# Fitting a nanobody to a trigger factor domain

The surface this nanobody covers combines helices, bearing both charged and hydrophobic side chains, with an extended stretch near the target's N-terminus. It belongs to a trigger factor C-terminal domain-containing protein from the Parcubacteria group.

Target sequence: MAEFKIEEPKFNPQQIEEISQRAQELIGNTVESPQKREVLKEVIREKIQTAYLPKVNPQQQEEEIPAKFSQIKNLPEEKKVDALVKIAIQDSIADAVKNAQKLGPYYIDALHDALVDEFLNILIQQKKI

Starting nanobody: QVQLVESGGGLVQPGGSLRLSCAASGFTSSISLMGWYRQAPGKQRELVARFLLFFFANYADSVKGRFTISGDNAKNTVYLQMNSLKPEDTAVYYCNADSLVSPDSDEYYDYWGQGTQVTVSS

Here is the predicted structure of the unmutated complex.
Amino acid sequence: MAEFKIEEPKFNPQQIEEISQRAQELIGNTVESPQKREVLKEVIREKIQTAYLPKVNPQQQEEEIPAKFSQIKNLPEEKKVDALVKIAIQDSIADAVKNAQKLGPYYIDALHDALVDEFLNILIQQKKI
Amino acid sequence: QVQLVESGGGLVQPGGSLRLSCAASGFTSSISLMGWYRQAPGKQRELVARFLLFFFANYADSVKGRFTISGDNAKNTVYLQMNSLKPEDTAVYYCNADSLVSPDSDEYYDYWGQGTQVTVSS
């Protein structure tokens, strides 16, 4: 049964295509049939790693405040990951990671775990994995 | 003014079904997370199901396979279909709506309904 019958949510289409192409490369380059979820774990890890690269200037780290950070910081703890996922899906994983870095390492791990499931659902729905 | 109105609660026998509705009014288009929580007497309120961006559904382990959250974004309404109900599901069920983050506003919206009673008893 369709649980959601209205307009498609707004997704970043360039990001979806990048993730899909990378996932297909990993699937197509293996002689075994890897689990789709495990492939996506690696793809999301790569995207997060790229956005999480340490800055060489400590001053830049302290002065850089992501645009939506104050809104996220003021959310109840149990909803902060939901907000990060919303940013990742609608804007970019890089924007979500910048916010998660300021919140702390727990939120990087929580974001990774959530995005694997969420992007898997998107790719399956769009028949791109 | 923003309002969340739950409906569909009631008394049902074990194994029965109920469908809860939560209609939101007075909102702008900024609501990103809607969900159902429940609170049994003497217990803390717990998450039952959440619906992020009217697309991503997640469930408490105790209701997976039995409960289904869905929505109608055009009507700003979410539903909770509850099947195979057990006495342990007896609680007041609350709807929650949350804006999370907004590109155009610093305002944060976290709203709760008044609750609807679900009682599962022979």

All structures and binding changes here are predicted by a computational model, not measured. Numbering is sequential along each chain, without an antibody scheme. Each trial alters the reference, the best binder so far, and its changes carry forward only where stated.

## CDR2 and the charges of CDR3

The first trial puts methionine in place of Phe55, which contacts target Pro9, Phe11, Asn121, Ile122 and Gln125, and glutamate in place of Pro103, which grazes target Lys68. What is the predicted effect on binding? Neutral. Methionine keeps only Phe11 and Ile122, and glutamate remains peripheral, so a smaller hydrophobic contact seems tolerable at 55.

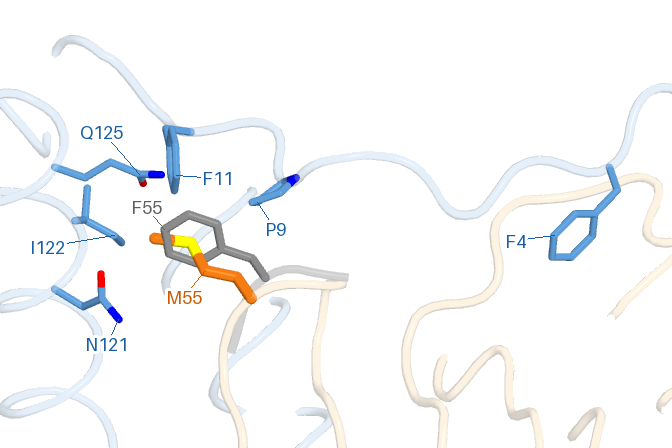
Methionine (orange) in place of Phe55 (gray), with target Pro9, Phe11 and Ile122 (blue). Each close-up shows one of several predicted models, with close polar atoms joined by dashes; only those that persist from model to model count as bonds in the text.

Binder Asp98 and Asp110 both form salt bridges with target Lys79. With valine in place of Asp98 and lysine in place of Asp110, does the binder hold on any differently? Yes, its predicted hold is far weaker. No reliable pose emerges, plausibly because Lys79 now meets a positive charge instead of acidic partners.

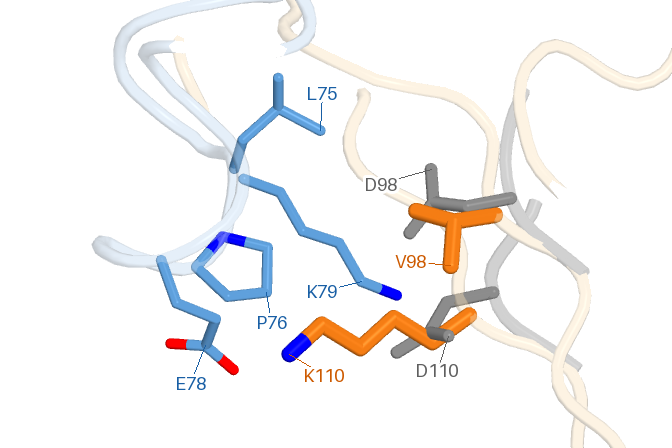
Valine and lysine in place of Asp98 and Asp110, overlaid on the earlier pose by target Lys79.

Next come phenylalanine in place of Leu53, which lies against target Lys86, Ile89 and Gln90, and methionine in place of Phe54, against target Ile6. Better binder, worse binder, or equivalent? Equivalent, by prediction. Phe53 trades Ile89 for target Glu7 and Pro9, Met54 keeps Ile6, and CDR1 gains hydrogen bonds to Glu7, all without evident benefit.

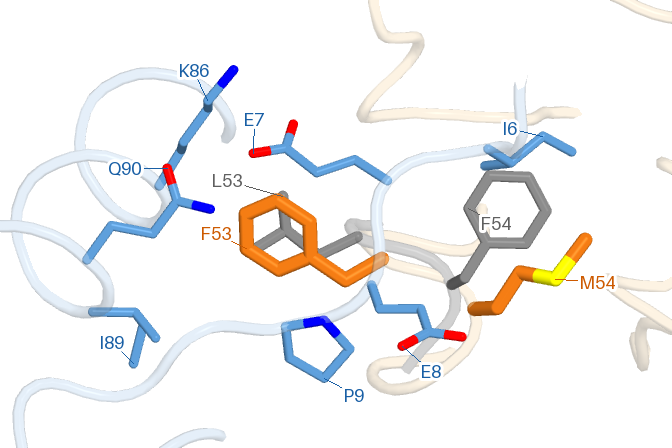
Phenylalanine and methionine in place of Leu53 and Phe54, with target Ile6, Pro9 and Lys86.

Binder Phe56 nestles among target Ile89, Glu118 and Ile122, while binder Ser99 skims target Lys86. With lysine in place of Phe56 and glycine in place of Ser99, would binding suffer? Yes, predicted binding suffers greatly. The model cannot place this binder with confidence. Lysine probably suits the isoleucines poorly, though glycine may also loosen CDR3.

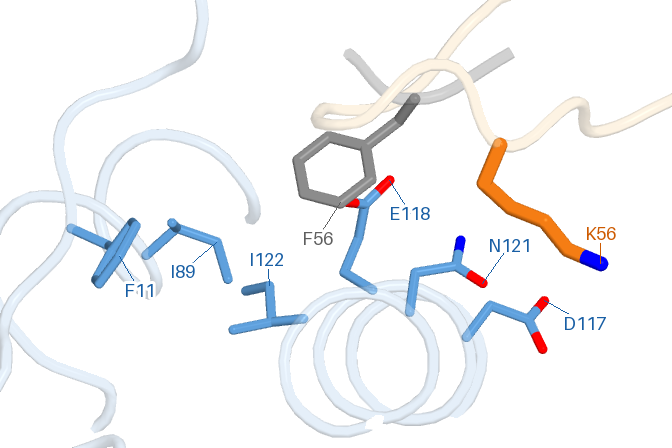
Lysine in place of Phe56, with target Ile89, Glu118 and Ile122.

Now lysine in place of Phe56 accompanies aspartate in place of Ser32, which hydrogen-bonds to target Lys86. Does this weaken the interaction? Yes, the modelled interaction weakens sharply, and the pose is again uncertain. Suspicion falls on the shared lysine, although neither trial isolates it.

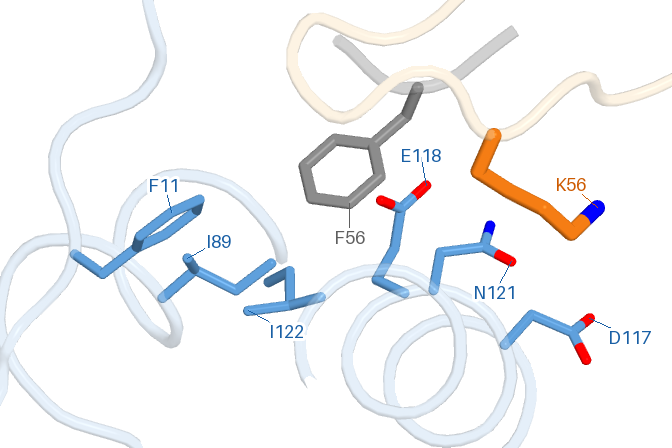
Lysine in place of Phe56, near target Phe11, Ile89 and Ile122.

## The rim and the helical face

Consider tyrosine in place of Phe55, whose ring reaches target Gln125, and arginine in place of Tyr108, which rests on target Leu75. What is the computed effect on binding? Positive, and both changes enter the reference. Tyr55 keeps most ring contacts and adds a hydrogen bond to Gln125. Arg108 retains Leu75 but sits near the like charge of target Lys79, making the new hydroxyl the likelier, though unproven, contributor.

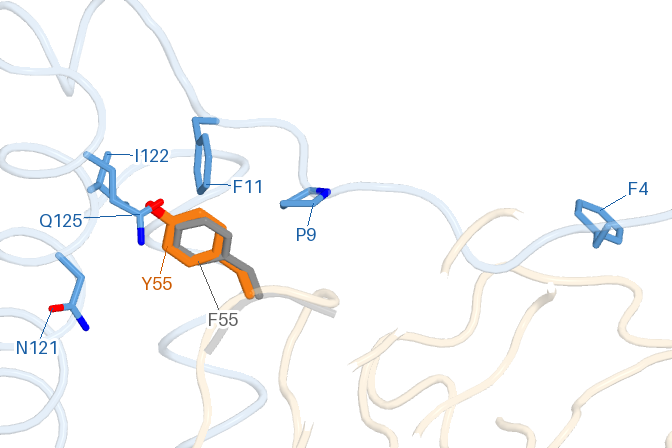
Tyrosine in place of Phe55, with target Pro9, Phe11 and Gln125.

Binder Leu100 fits against target Leu75, Lys79, Asp82 and Ala83. With glutamine in place of Leu100, and phenylalanine in place of Arg108 beside Leu75, does the grip change? Yes, the binder is predicted to lose much of its hold. No dependable pose remains. Since position 108 has already accommodated an aromatic ring, burying a polar amide at 100 is the more probable cause.

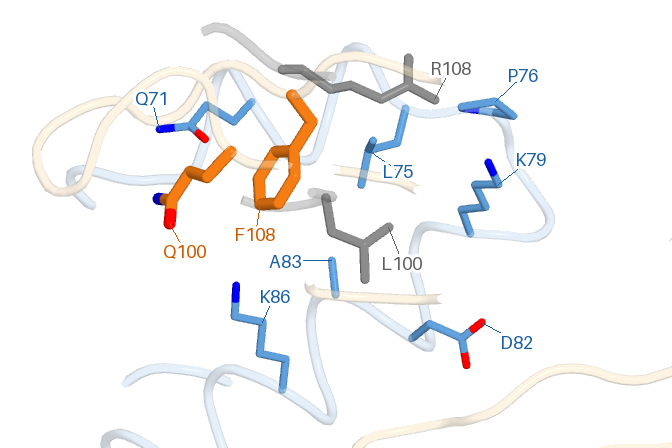
Glutamine and phenylalanine in place of Leu100 and Arg108, overlaid on the earlier pose by target Leu75 and Lys79.

Take tyrosine in place of Leu53, beside target Lys86, Ile89 and Gln90, with leucine in place of Pro103, at the fringe of target Lys68. Is this binder better, worse or equivalent? Equivalent in the model. Tyr53 hydrogen-bonds to Gln90, and Leu103 reaches target Ile87, Asp91 and Asp95. Extra contact need not help, perhaps because covering acids with a greasy side chain costs them water.

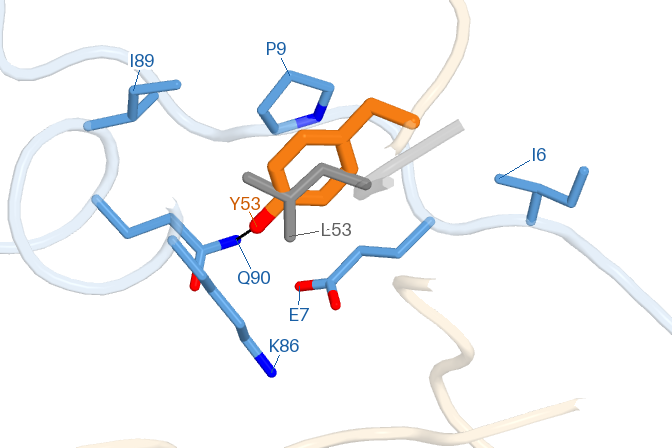
Tyrosine in place of Leu53, with target Pro9, Lys86 and Gln90.

Binder Arg50 forms a salt bridge with target Asp82, and binder Phe54 touches target Ile6. Would binding suffer with histidine in place of Arg50 and asparagine in place of Phe54? No, predicted binding actually improves, and this becomes the reference. His50 hydrogen-bonds to Asp82 and contacts target Glu78 and Lys79, binder Tyr37 also reaches Glu78, and Asn54 keeps Ile6. The compact histidine may fit the helix more closely, though either change could be responsible.

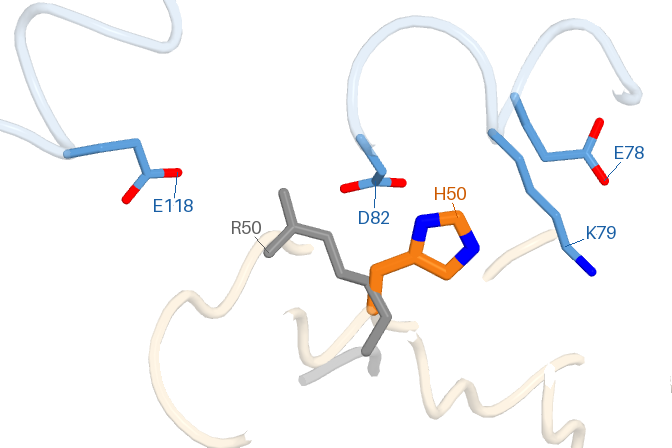
Histidine in place of Arg50, with target Glu78, Lys79 and Asp82.

Binder Leu53 now contacts target Glu7, Pro9, Lys86 and Gln90, while binder Asp106 brushes target Gln71. Does methionine in place of Leu53, with isoleucine in place of Asp106, weaken the interaction? Yes, the computed interaction weakens. Met53 loses Glu7 and Ile106 finds no lasting partner, but these small differences do not clearly explain the result.

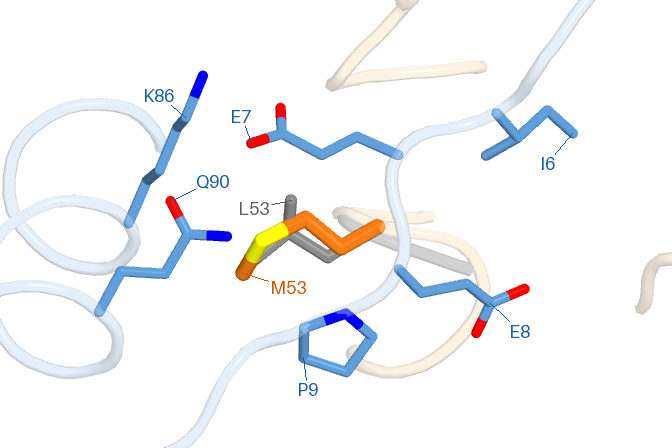
Methionine in place of Leu53, with target Glu7, Pro9 and Gln90.

The next trial sets glycine in place of Leu52, which covers target Asp82, Val85 and Lys86, and serine in place of Asp98, a partner of target Lys79. What is the expected effect on binding? Negative, and strongly so. The model settles on no trustworthy arrangement. Removing either a hydrophobic side chain or a salt-bridging charge could account for that.

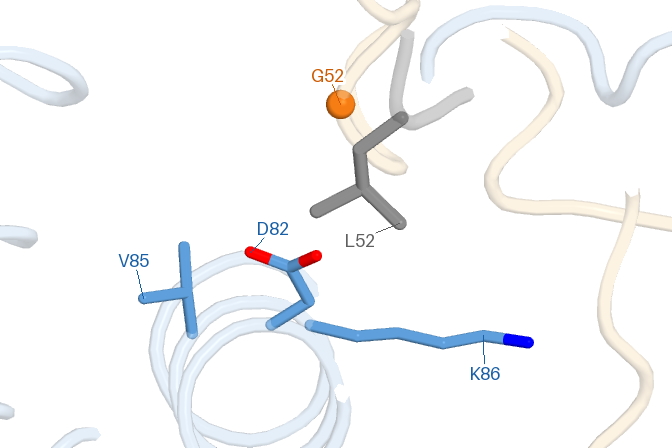
Glycine in place of Leu52, with target Asp82, Val85 and Lys86.

## CDR1 and the target's N-terminal stretch

Binder Ile31 touches target Phe4 and pairs its backbone with target Lys5 and Glu7, while binder Ser32 hydrogen-bonds to target Glu7 and Lys86. With alanine in place of Ile31 and arginine in place of Ser32, does the binder hold differently? Yes, its modelled hold drops steeply, leaving the pose unresolved. Alanine may cover Phe4 too thinly, and arginine may crowd or repel Lys86.

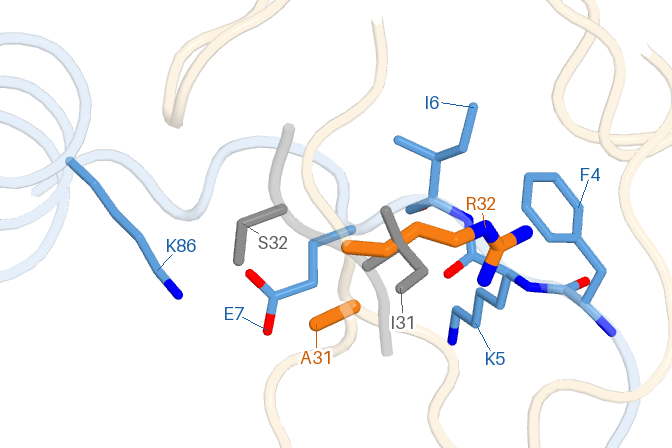
Alanine and arginine in place of Ile31 and Ser32, overlaid on the earlier pose by target Phe4, Glu7 and Lys86.

Evaluate isoleucine in place of Leu33, which meets target Lys79 and Asp82, with alanine in place of Met34, which meets target Phe4 and Ile6: better, worse or equivalent? A far worse binder, by prediction. Ile33 loses Lys79, Ala34 loses Phe4, and binder His50 parts from target Glu78 and Lys79. Both replacements are nonpolar, suggesting that shape and reach matter here.

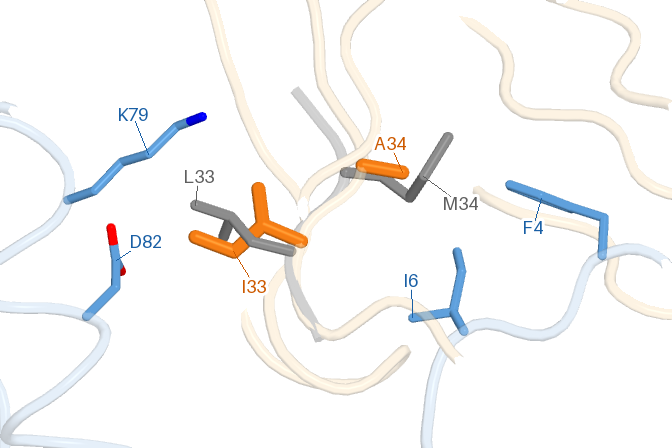
Isoleucine and alanine in place of Leu33 and Met34, with target Phe4, Ile6, Lys79 and Asp82.

## Around the CDR2 rings

Suppose lysine goes in place of Phe56, by target Ile89, Glu118 and Ile122, and glutamine in place of Asp110, which pairs with target Lys79. Would binding suffer? Yes, predicted binding suffers badly. Lys56 touches only Glu118, Gln110 offers a hydrogen bond instead of a salt bridge, and binder Tyr55 loses its bond to target Gln125. Uncovering the isoleucines would fit the earlier lysine results too.

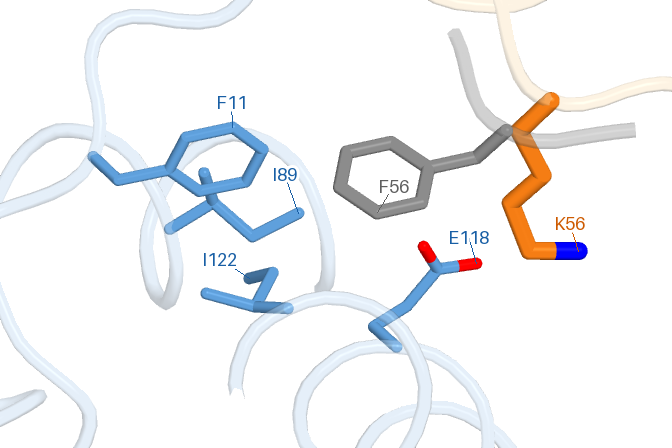
Lysine in place of Phe56, beside target Ile89, Glu118 and Ile122.

Binder Ser30 touches target Glu7, and binder Tyr55 spans target Pro9, Phe11, Ile122 and Gln125. Does alanine in place of Ser30, with histidine in place of Tyr55, weaken the interaction? Yes, it is predicted to weaken. Ala30 keeps Glu7, while His55 still hydrogen-bonds to Gln125 but loses Phe11 and Ile122. That bond apparently cannot replace the hydrophobic contacts, which methionine preserves in the first trial.

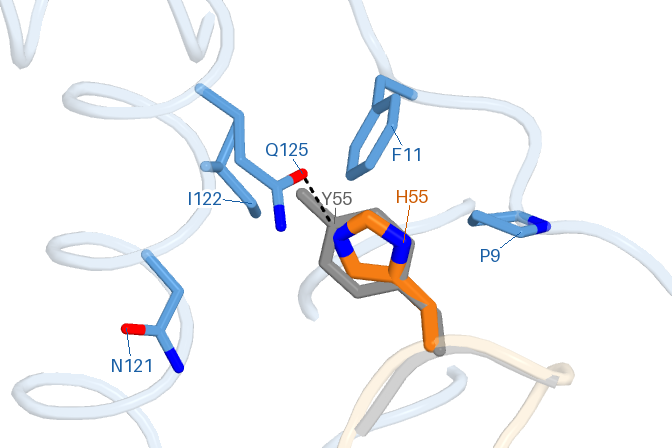
Histidine in place of Tyr55, with target Phe11, Ile122 and Gln125.

Now try arginine in place of Asn58, which scarcely reaches target Asp82 and Glu118, and glutamine in place of Ser102, whose backbone hydrogen-bonds to target Gln71. What is the modelled effect on binding? Positive, so both changes join the reference. Arg58 forms a salt bridge with Asp82 and bonds to the backbone of target Glu78, while the backbone of Gln102 bonds to target Lys68. Restoring a positive partner for Asp82 plausibly helps, though the contributions cannot be separated.

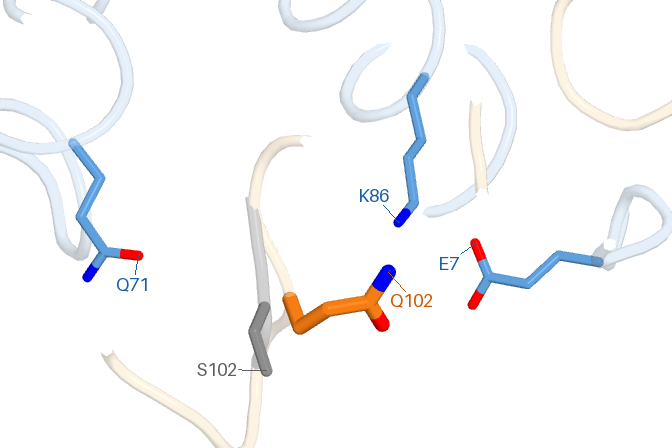
Glutamine in place of Ser102, with target Glu7, Gln71 and Lys86.

Binder Leu33 lies along target Lys79 and Asp82, and binder Phe56 still covers target Ile89, Glu118 and Ile122. With aspartate in place of Leu33 and arginine in place of Phe56, is the hold any different? Yes, it is predicted to be far weaker. Asp33 and Arg56 form salt bridges with target Lys86 and Glu118 respectively, but the pose shifts and binder Ile31 loses its backbone pairing with target Glu7. The new charge pairs seem poor compensation for lost packing.

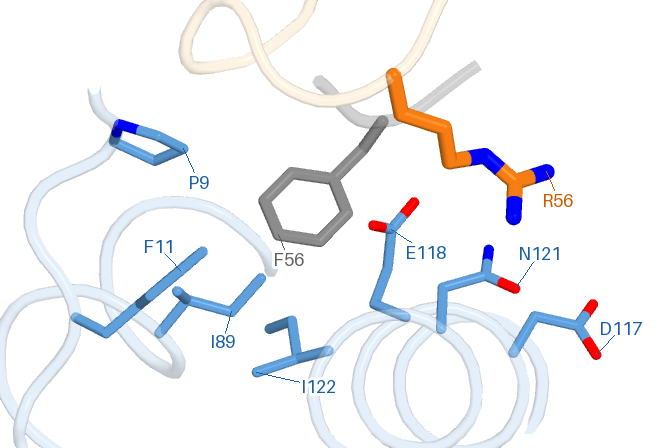
Arginine in place of Phe56, with target Ile89, Glu118 and Ile122.

## The whole interface

The best design, predicted to bind far better than the start, carries His50, Asn54, Tyr55, Arg58, Gln102 and Arg108, and its interface is modelled with confidence.

Final sequence: QVQLVESGGGLVQPGGSLRLSCAASGFTSSISLMGWYRQAPGKQRELVAHFLLNYFARYADSVKGRFTISGDNAKNTVYLQMNSLKPEDTAVYYCNADSLVQPDSDERYDYWGQGTQVTVSS

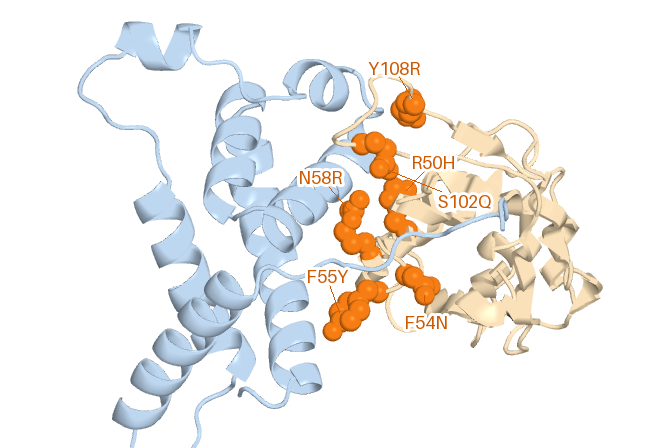
The final complex, with the target pale blue, the binder pale orange and side chains that differ from the start as orange spheres.

Because the changes come in pairs, lessons about single positions remain inferences. The predictions favor a hydrophobic core on the binder: Phe56 against target Ile89 and Ile122, leucines at 33, 52 and 100 along the helical face, and Ile31 and Met34 around target Phe4, with the CDR1 backbone paired alongside. Position 55 does best in designs with tyrosine, which both covers target Phe11 and hydrogen-bonds to target Gln125.

Around that core, they favor acids at binder positions 98 and 110 for target Lys79, histidine at 50 and arginine at 58 for target Glu78 and Asp82, and a small, neutral hydrogen-bonding residue at 32. Binder positions 54 and 103 appear permissive, and 53 accepts aromatic rings. What to avoid is charge at 56, polar or shortened side chains in the core, and loss of the acids around target Lys79.